Scientist: Which surface does the binder cover on this bacterial GNAT family N-acetyltransferase?

Target: MPAAKILRQQPASRIPSPTMRTDTLRLRPLRPEDEAVVRAAQLALGQEVFTFALGLEPELGWADYLTRLEHNRRGIDLPDGMVASTFLAAVVDGEIVGRTSIRHELTDSLRRDGGHIGYAVIREHRRRGYGRAILRQSIVIARRLGIERILVTCDDSNIGSAKIIESCGGALDSVVARADGRPTRRYWID

Starting binder: MRFRKSRDDDWYSFEFFDDDGDTAVLRVRIDPDDLLELELVTPNGFEVDEEDIAEAVEIAERLR

This is the structural model for those sequences.
């Protein structure tokens, strides 16, 4: 079995020689400088009937949005009917390629078709393994939050997401109709 | 192998090796407000098992 060797952080310049192909994926909170990219992703994925930046309204200031995301993570002043959630940007080589939202517990709506983990990859960055990398790291974060059995959902027509969830150990539980009638796959990851 | 604390922040680095000698590096940070950040650098499609990632996070948790 491969042995894990544990080293403390070194500066980012410790990345292997450029003659190796490497993939770097980081999940981190949104930052002040992310506004333009996130608002653009919100518009673009909205055309695919997907909300990229949860809770971001056009008139909401960016600093206020970031504060709300931190309050959501800490469970501070949650709107009625909402549960705490962790919202992270997915970053590859300094560029936002996607996001994940990890809901710390399930409401009735989340149990039906929202799930514990909702992730997305921005269209231009798809089909590069990023979706799977985001989901794998999201699972680790969810387990640290005390979620032992993780519900992940995707549209029934989204073959790419279904394959990703299955490759991460998702067992298909059911297909349910959303409020708009679209069928949604519900997977459990144990 | 041994953990080495970063002098710039609370990031911990974990090296994983495959049978071909490729190295993956997982960086873990848990800030004072209990936010977990992860960065995984994988060469040539080398995949680190989810259980190894989880173990690294547990070690970082104990060291902070």
């Amino acid at each position: 079995m491969p042995a894990a060797k544990i080293l403390r952080q070194q500066p980012a310049s410790r990345i292997p020689s450029p003659t190796m192909r490497t993939d770097t994926l980081r999940l981190r909170p949104l930052r002040p400088e992310d506004e333009a990219v996130v608002r653009a992703a919100q518009l673009a994925l909205g055309q695919e009937v997907f909300t990229f930046a949860l809770g971001l309204e056009p008139e909401l200031g960016w600093a206020d949005y970031l504060t709300r995301l931190e309050h959501n993570r800490r469970g501070i002043d949650l709107p009625d009917g909402m549960v705490a959630s962790t919202f992270l940007a997915a970053v590859v080589d300094g560029e936002i390629v996607g996001r994940t939202s990890i809901r710390h517990e399930l409401t009735d709506s989340l149990r039906r078709d929202g799930g514990h983990i909702g992730y997305a990859v921005i269209r231009e960055h798809r089909r590069r393994g990023y979706g799977r990398a985001i989901l794998r790291q999201s699972i680790v974060i969810a387990r640290r939050l005390g979620i032992e059995r993780i519900l992940v959902t995707c549209d029934d027509s989204n073959i790419g997401s279904a394959k990703i969830i299955e490759s991460c150990g998702g067992a298909l539980d059911s297909v349910v109709a959303r409020a708009d009638g679209r069928p949604t796959r519900r997977y459990w990851i144990d | 192998m041994r953990f080495r604390k970063s002098r710039d922040d609370d990031w911990y680095s974990f090296e994983f090796f495959d049978d071909d000698g490729d190295t993956a590096v997982l960086r873990v940070r848990i800030d004072p407000d209990d936010l977990l950040e992860l960065e995984l650098v994988t060469p040539n499609g080398f995949e680190v098992d989810e259980e190894d990632i989880a173990e690294a996070v547990e070690i970082a948790e104990r060291l902070r």

Colleague: An exposed strand, roughly T24 to R28, and neighbouring helices carrying R73, R136, V140, I141 and R144. The binder's fourth strand pairs with that strand, and its helix lies against V140 and R144. All structures and binding changes here are computed, not measured.

Scientist: What does D9E/E15W/F17L/E39K do to predicted binding?

Colleague: Decline, and a large one, with no reliable pose. Only binder E39 had steady contacts, with target T24 and R26. Lysine there may repel R26, though the other mutations could disturb the fold.

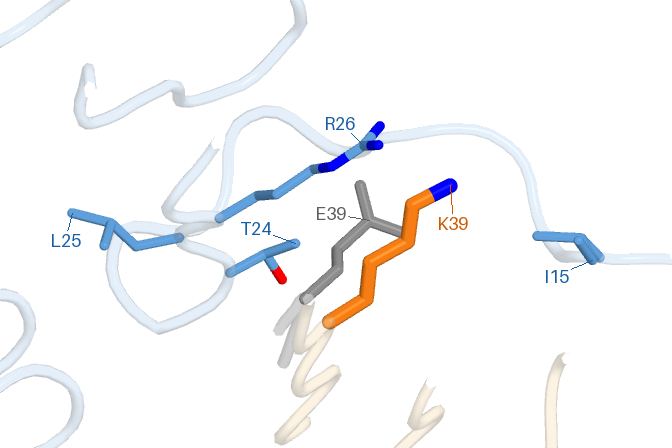
E39K near target T24 and R26, with the old side chain gray, the new one orange and target residues blue. Only one of the repeated predictions is pictured each time, with dashes for its possible hydrogen bonds; the text counts only contacts that most of the models share.

Scientist: How does V41S/I53M affect the bound state?

Colleague: It is predicted to be greatly stabilised, and this design becomes the parent sequence. Serine keeps valine's contact with target T24 and adds a hydrogen bond. The longer methionine reaches target R136 as well as V140. The pose shifts, bringing binder L38 against target I141 but breaking binder N44's backbone bond to R21. Either mutation could be responsible.

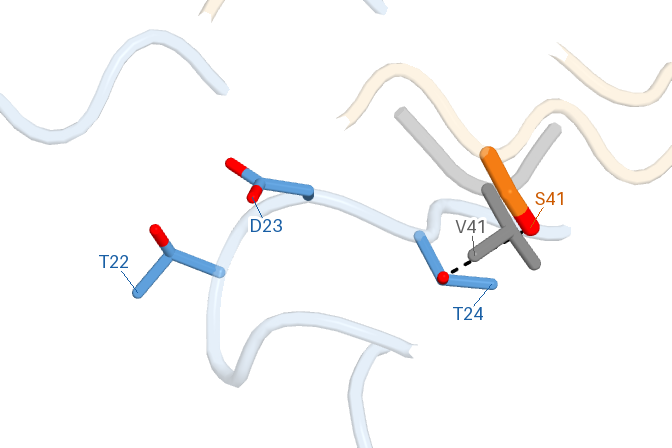
V41S beside target T22, D23 and T24.

Scientist: Would E37K/V48R make binding worse or better?

Colleague: Far worse, in the prediction, with no dependable placement. Binder E37 formed a salt bridge with target R26, and V48 a backbone hydrogen bond to R136. Both mutations put positive charge near arginines, so repulsion is plausible.

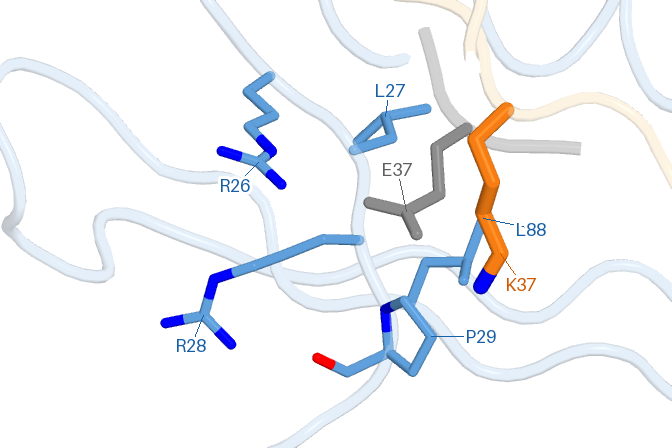
E37K laid onto the parent pose, near target R26, R28 and P29.

Scientist: Your short verdict on L38Y/S41L/P43K/N44Y?

Colleague: A steep predicted decline, leaving the pose uncertain. Binder L38 nestled against target Q137, V140 and I141, where tyrosine may be too bulky. Leucine at 41 also cannot make serine's hydrogen bond to T24.

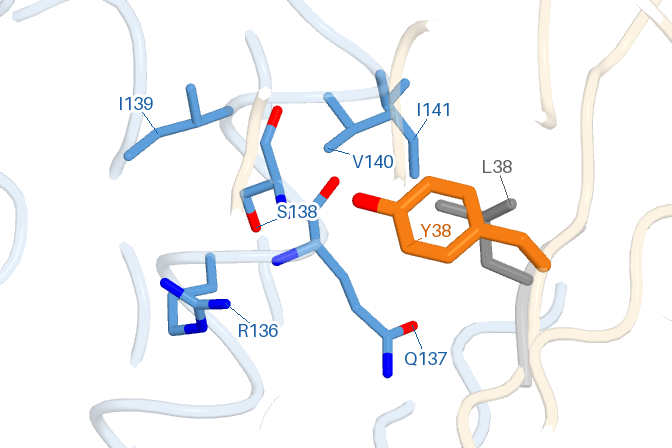
L38Y laid onto the parent pose, near target Q137, V140 and I141.

Scientist: What happens to the complex with L35I/V48L?

Colleague: It is strongly destabilised in the model. Binder L35 rested on target P29 and R73, whereas isoleucine holds no steady contact, perhaps because it branches close to the backbone. Position 48 keeps its bond to R136, but the pose moves and binder D34 loses its backbone bond to R144.

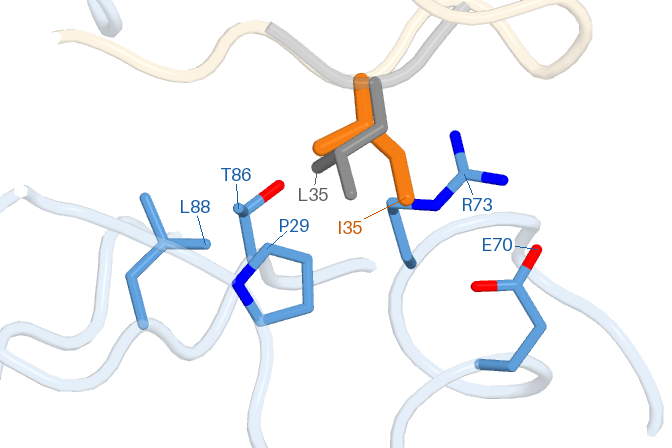
L35I near target P29 and R73.

Scientist: Is E37R/E39D/P43N/E61D better or worse?

Colleague: Predicted to be much worse. Arginine at 37 gives up the salt bridge to target R26. Aspartate at 39 picks one up but leaves T24, and the shifted pose separates binder L38 from I141. Binder D61 still pairs with R144, and N43 touches M20. Apparently a replacement salt bridge is not enough.

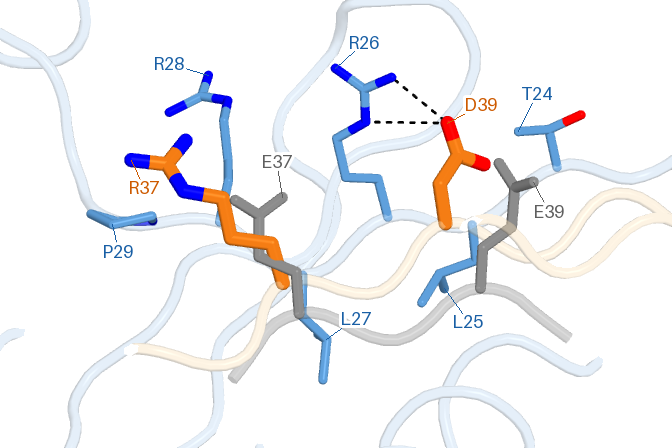
E37R and E39D along target T24, R26 and P29.

Scientist: Briefly, the consequence of L35V/P43Y/E47D/V57E?

Colleague: A large predicted decline. Binder Y43 gains contacts with target P16, M20 and T22, and E57 forms a salt bridge with R143. However, valine at 35 loses P29 and R73, as isoleucine did, and the shorter D47 loses its salt bridge to R132. The shift also pulls binder M53 off V140. These losses seem to outweigh the gains.

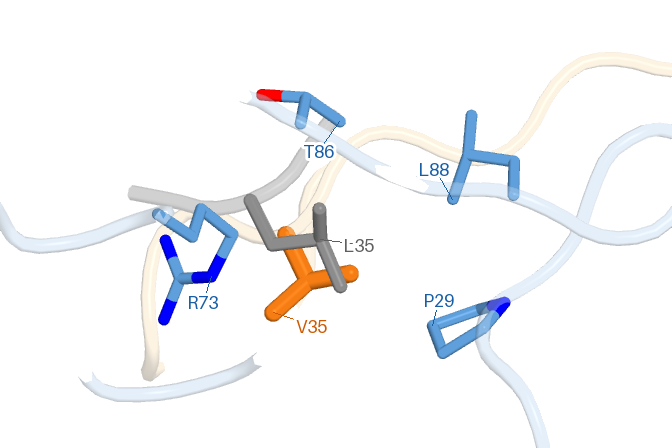
L35V near target P29 and R73.

Scientist: How does the bound state respond to L36Y/L38I/N44S?

Colleague: The model has it destabilised. Binder L36 lay against target I141 and R144, while tyrosine merely grazes L27 and L88. Isoleucine preserves position 38's contacts, and position 44 had little to lose. As the pose moves, binder I30 and D34 also leave R144, which may explain the cost.

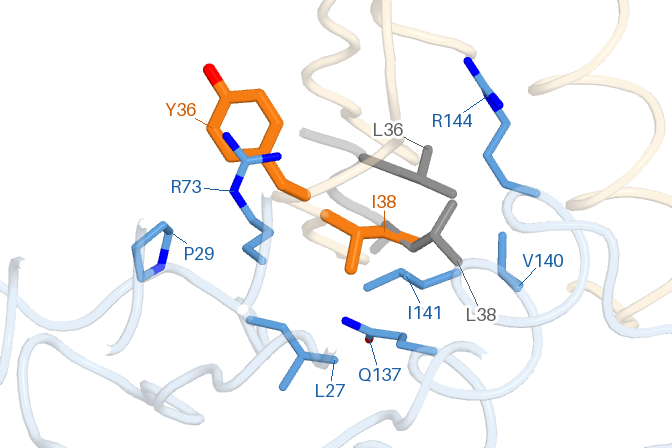
L36Y and L38I near target L27, V140, I141 and R144.

Scientist: Would D33S/L36E/L40V/D49N help or hurt?

Colleague: It is expected to hurt badly, and no trustworthy pose emerges. Glutamate at 36 puts a charge where leucine met hydrophobic target I141, a likely penalty despite nearby R144. Binder positions 33 and 40 also made backbone bonds, to R73 and L25, so the cause is not isolated.

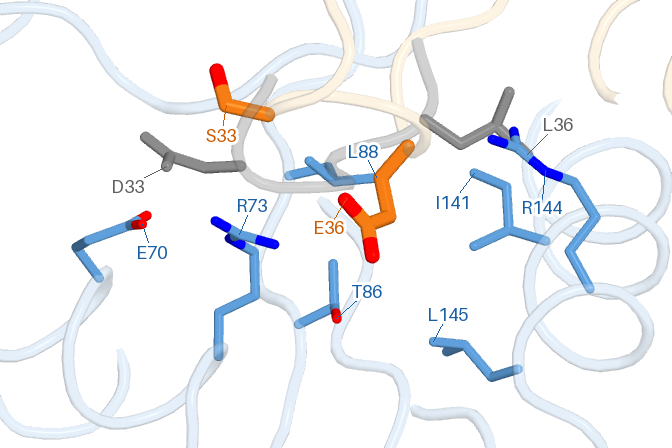
D33S and L36E near target E70, R73, I141 and R144.

Scientist: A verdict on D33K/D49S/A54L/E61D?

Colleague: Improvement, as predicted, making this the parent sequence. Binder A54 hardly reached target V140, but leucine lies across V140, R143 and R144, plausibly filling a gap. Lysine at 33 removes an acid near target E70 and keeps the bond to R73, though it approaches the like-charged R74. Positions 49 and 61 keep their contacts. No single mutation can take the credit.

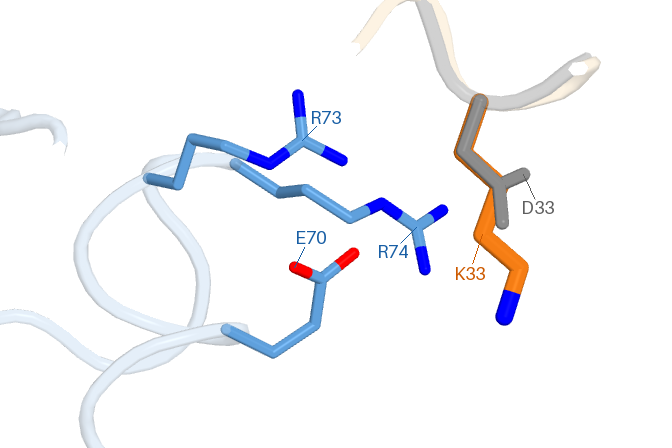
D33K near target E70, R73 and R74.

Scientist: What is the impact of E37G/L38I/E39L/R64K on the complex?

Colleague: Severe predicted destabilisation. Binder positions 37 and 39 both lose target R26, and 38 loses I141 and its backbone bond to L27. Flexible glycine may loosen the strand pairing. In the shifted pose, binder E50 also loses its salt bridge to R136, while position 64 remains a positive charge near R144.

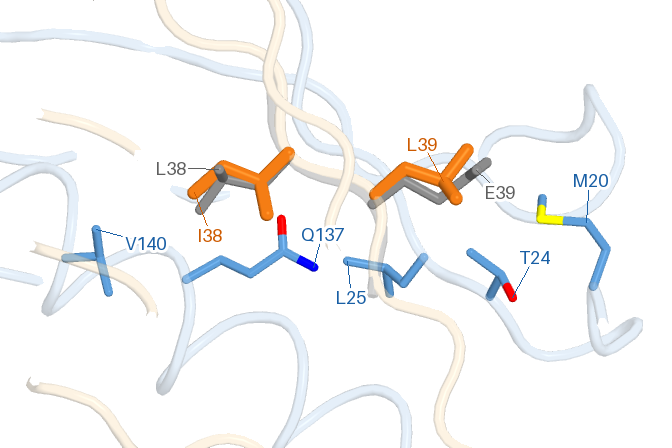
L38I and E39L near target T24, Q137 and V140, with the old binder laid onto the new pose.

Scientist: Would D18N/N44D/A60V bind better or worse?

Colleague: Neither, by the prediction, so the parent sequence stays. Binder D44 gains a salt bridge and a backbone bond with target R21, but sits near acidic D23, which may cancel the benefit. Positions 18 and 60 make no steady contact before or after.

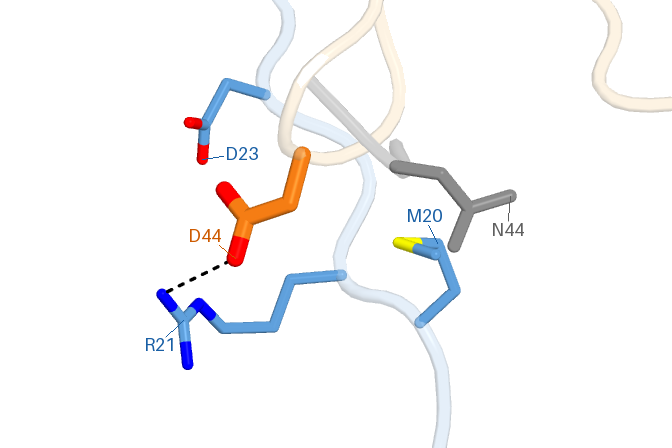
N44D near target R21 and D23.

Scientist: And a quick verdict on D34T/T42I/E47D?

Colleague: A sharp computed decline. Threonine at 34 trades a salt bridge and backbone bond with target R144 for contact with R73. Binder E47 bridged R132 and R136, and aspartate, probably too short, holds neither. Position 42 keeps its backbone bond to D23, but the pose shifts and binder I30 and L36 leave R144.

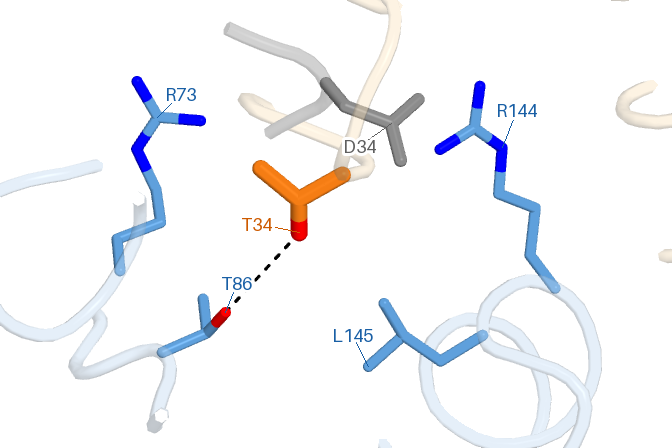
D34T near target R73 and R144, with the old binder laid onto the new pose.

Scientist: Where does I30V/L35F/L38A/E39K leave the bound state?

Colleague: Heavily destabilised in the model, without a credible pose. Smaller side chains at binder 30 and 38 probably weaken packing against target R144, V140 and I141. Phenylalanine may crowd the space by P29, and lysine again sits where R26 could repel it.

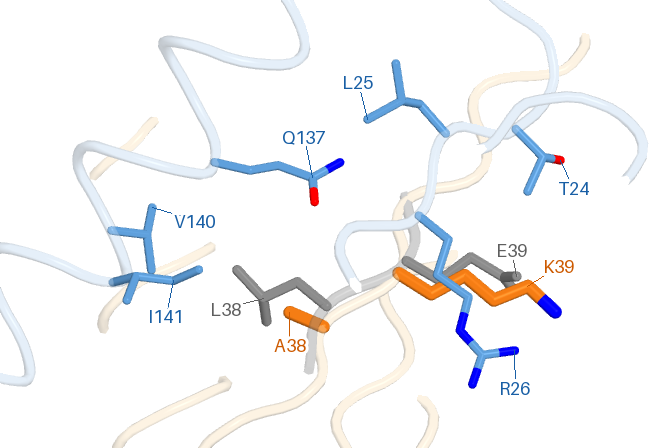
L38A and E39K laid onto the parent pose, near target R26, V140 and I141.

Scientist: Is L38M/E39F/G45R for better or worse?

Colleague: Far worse, computationally, and the placement is unresolved. Methionine may fit target V140 and I141 less snugly than leucine, and phenylalanine removes an acid beside R26. Binder G45 had no steady contact, though its loop may need glycine's flexibility.

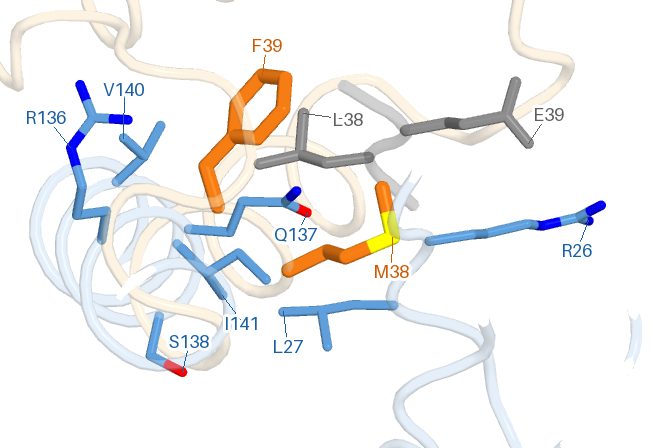
L38M and E39F laid onto the parent pose, near target R26, V140 and I141.

Scientist: K5L/L35A/L36I?

Colleague: Improvement, in the prediction, and it becomes the parent sequence. Alanine at 35 keeps target R73 but loses P29, isoleucine at 36 retains I141 and R144, and position 5 stays off the interface. The contacts do not explain the gain.

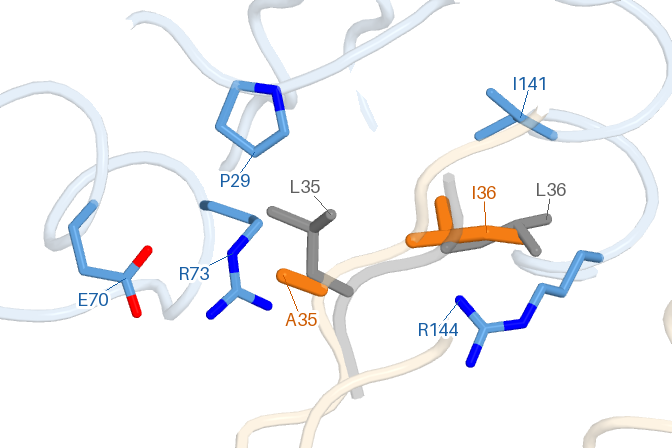
L35A and L36I near target P29, R73, I141 and R144.

Scientist: Which design is best overall?

Colleague: That one, combining V41S/I53M, D33K/D49S/A54L/E61D and K5L/L35A/L36I. It has a confidently modelled interface and is predicted to bind far better than the start.

Final binder: MRFRLSRDDDWYSFEFFDDDGDTAVLRVRIDPKDAIELELSTPNGFEVSEEDMLEAVEIADRLR

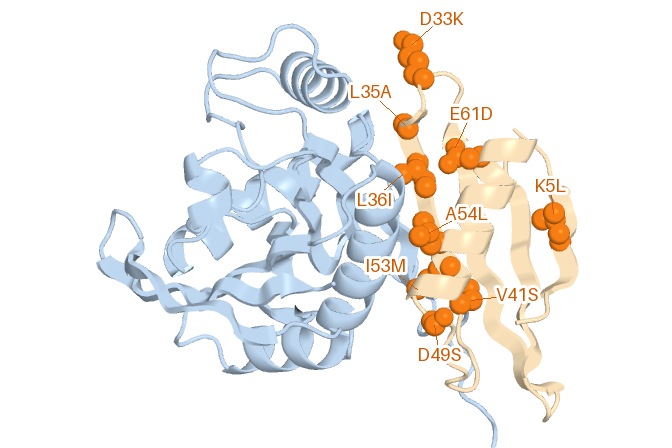
The final complex, with the target pale blue, the binder pale orange and side chains differing from the start as orange spheres.

Scientist: So what does this target want from a binder?

Colleague: The predictions favor a strand whose backbone at binder 38, 40 and 42 pairs with target L27, L25 and D23, with serine at 41 bonding to T24. They favor aliphatic packing around target V140, I141 and R144, from leucine at binder 38, leucine or isoleucine at 36, methionine at 53 and leucine at 54. Acids suit the surrounding arginines: binder E37 and E39 by R26, E47 and E50 by R136, and D34 and D61 by R144.

Mutations came in groups, so individual lessons are inferences. Still, the predictions argue against positive charge at binder 37 or 39, shortening E47, replacing L38, and tyrosine or glutamate at 36. At 35, they favor alanine or leucine over isoleucine, valine or phenylalanine.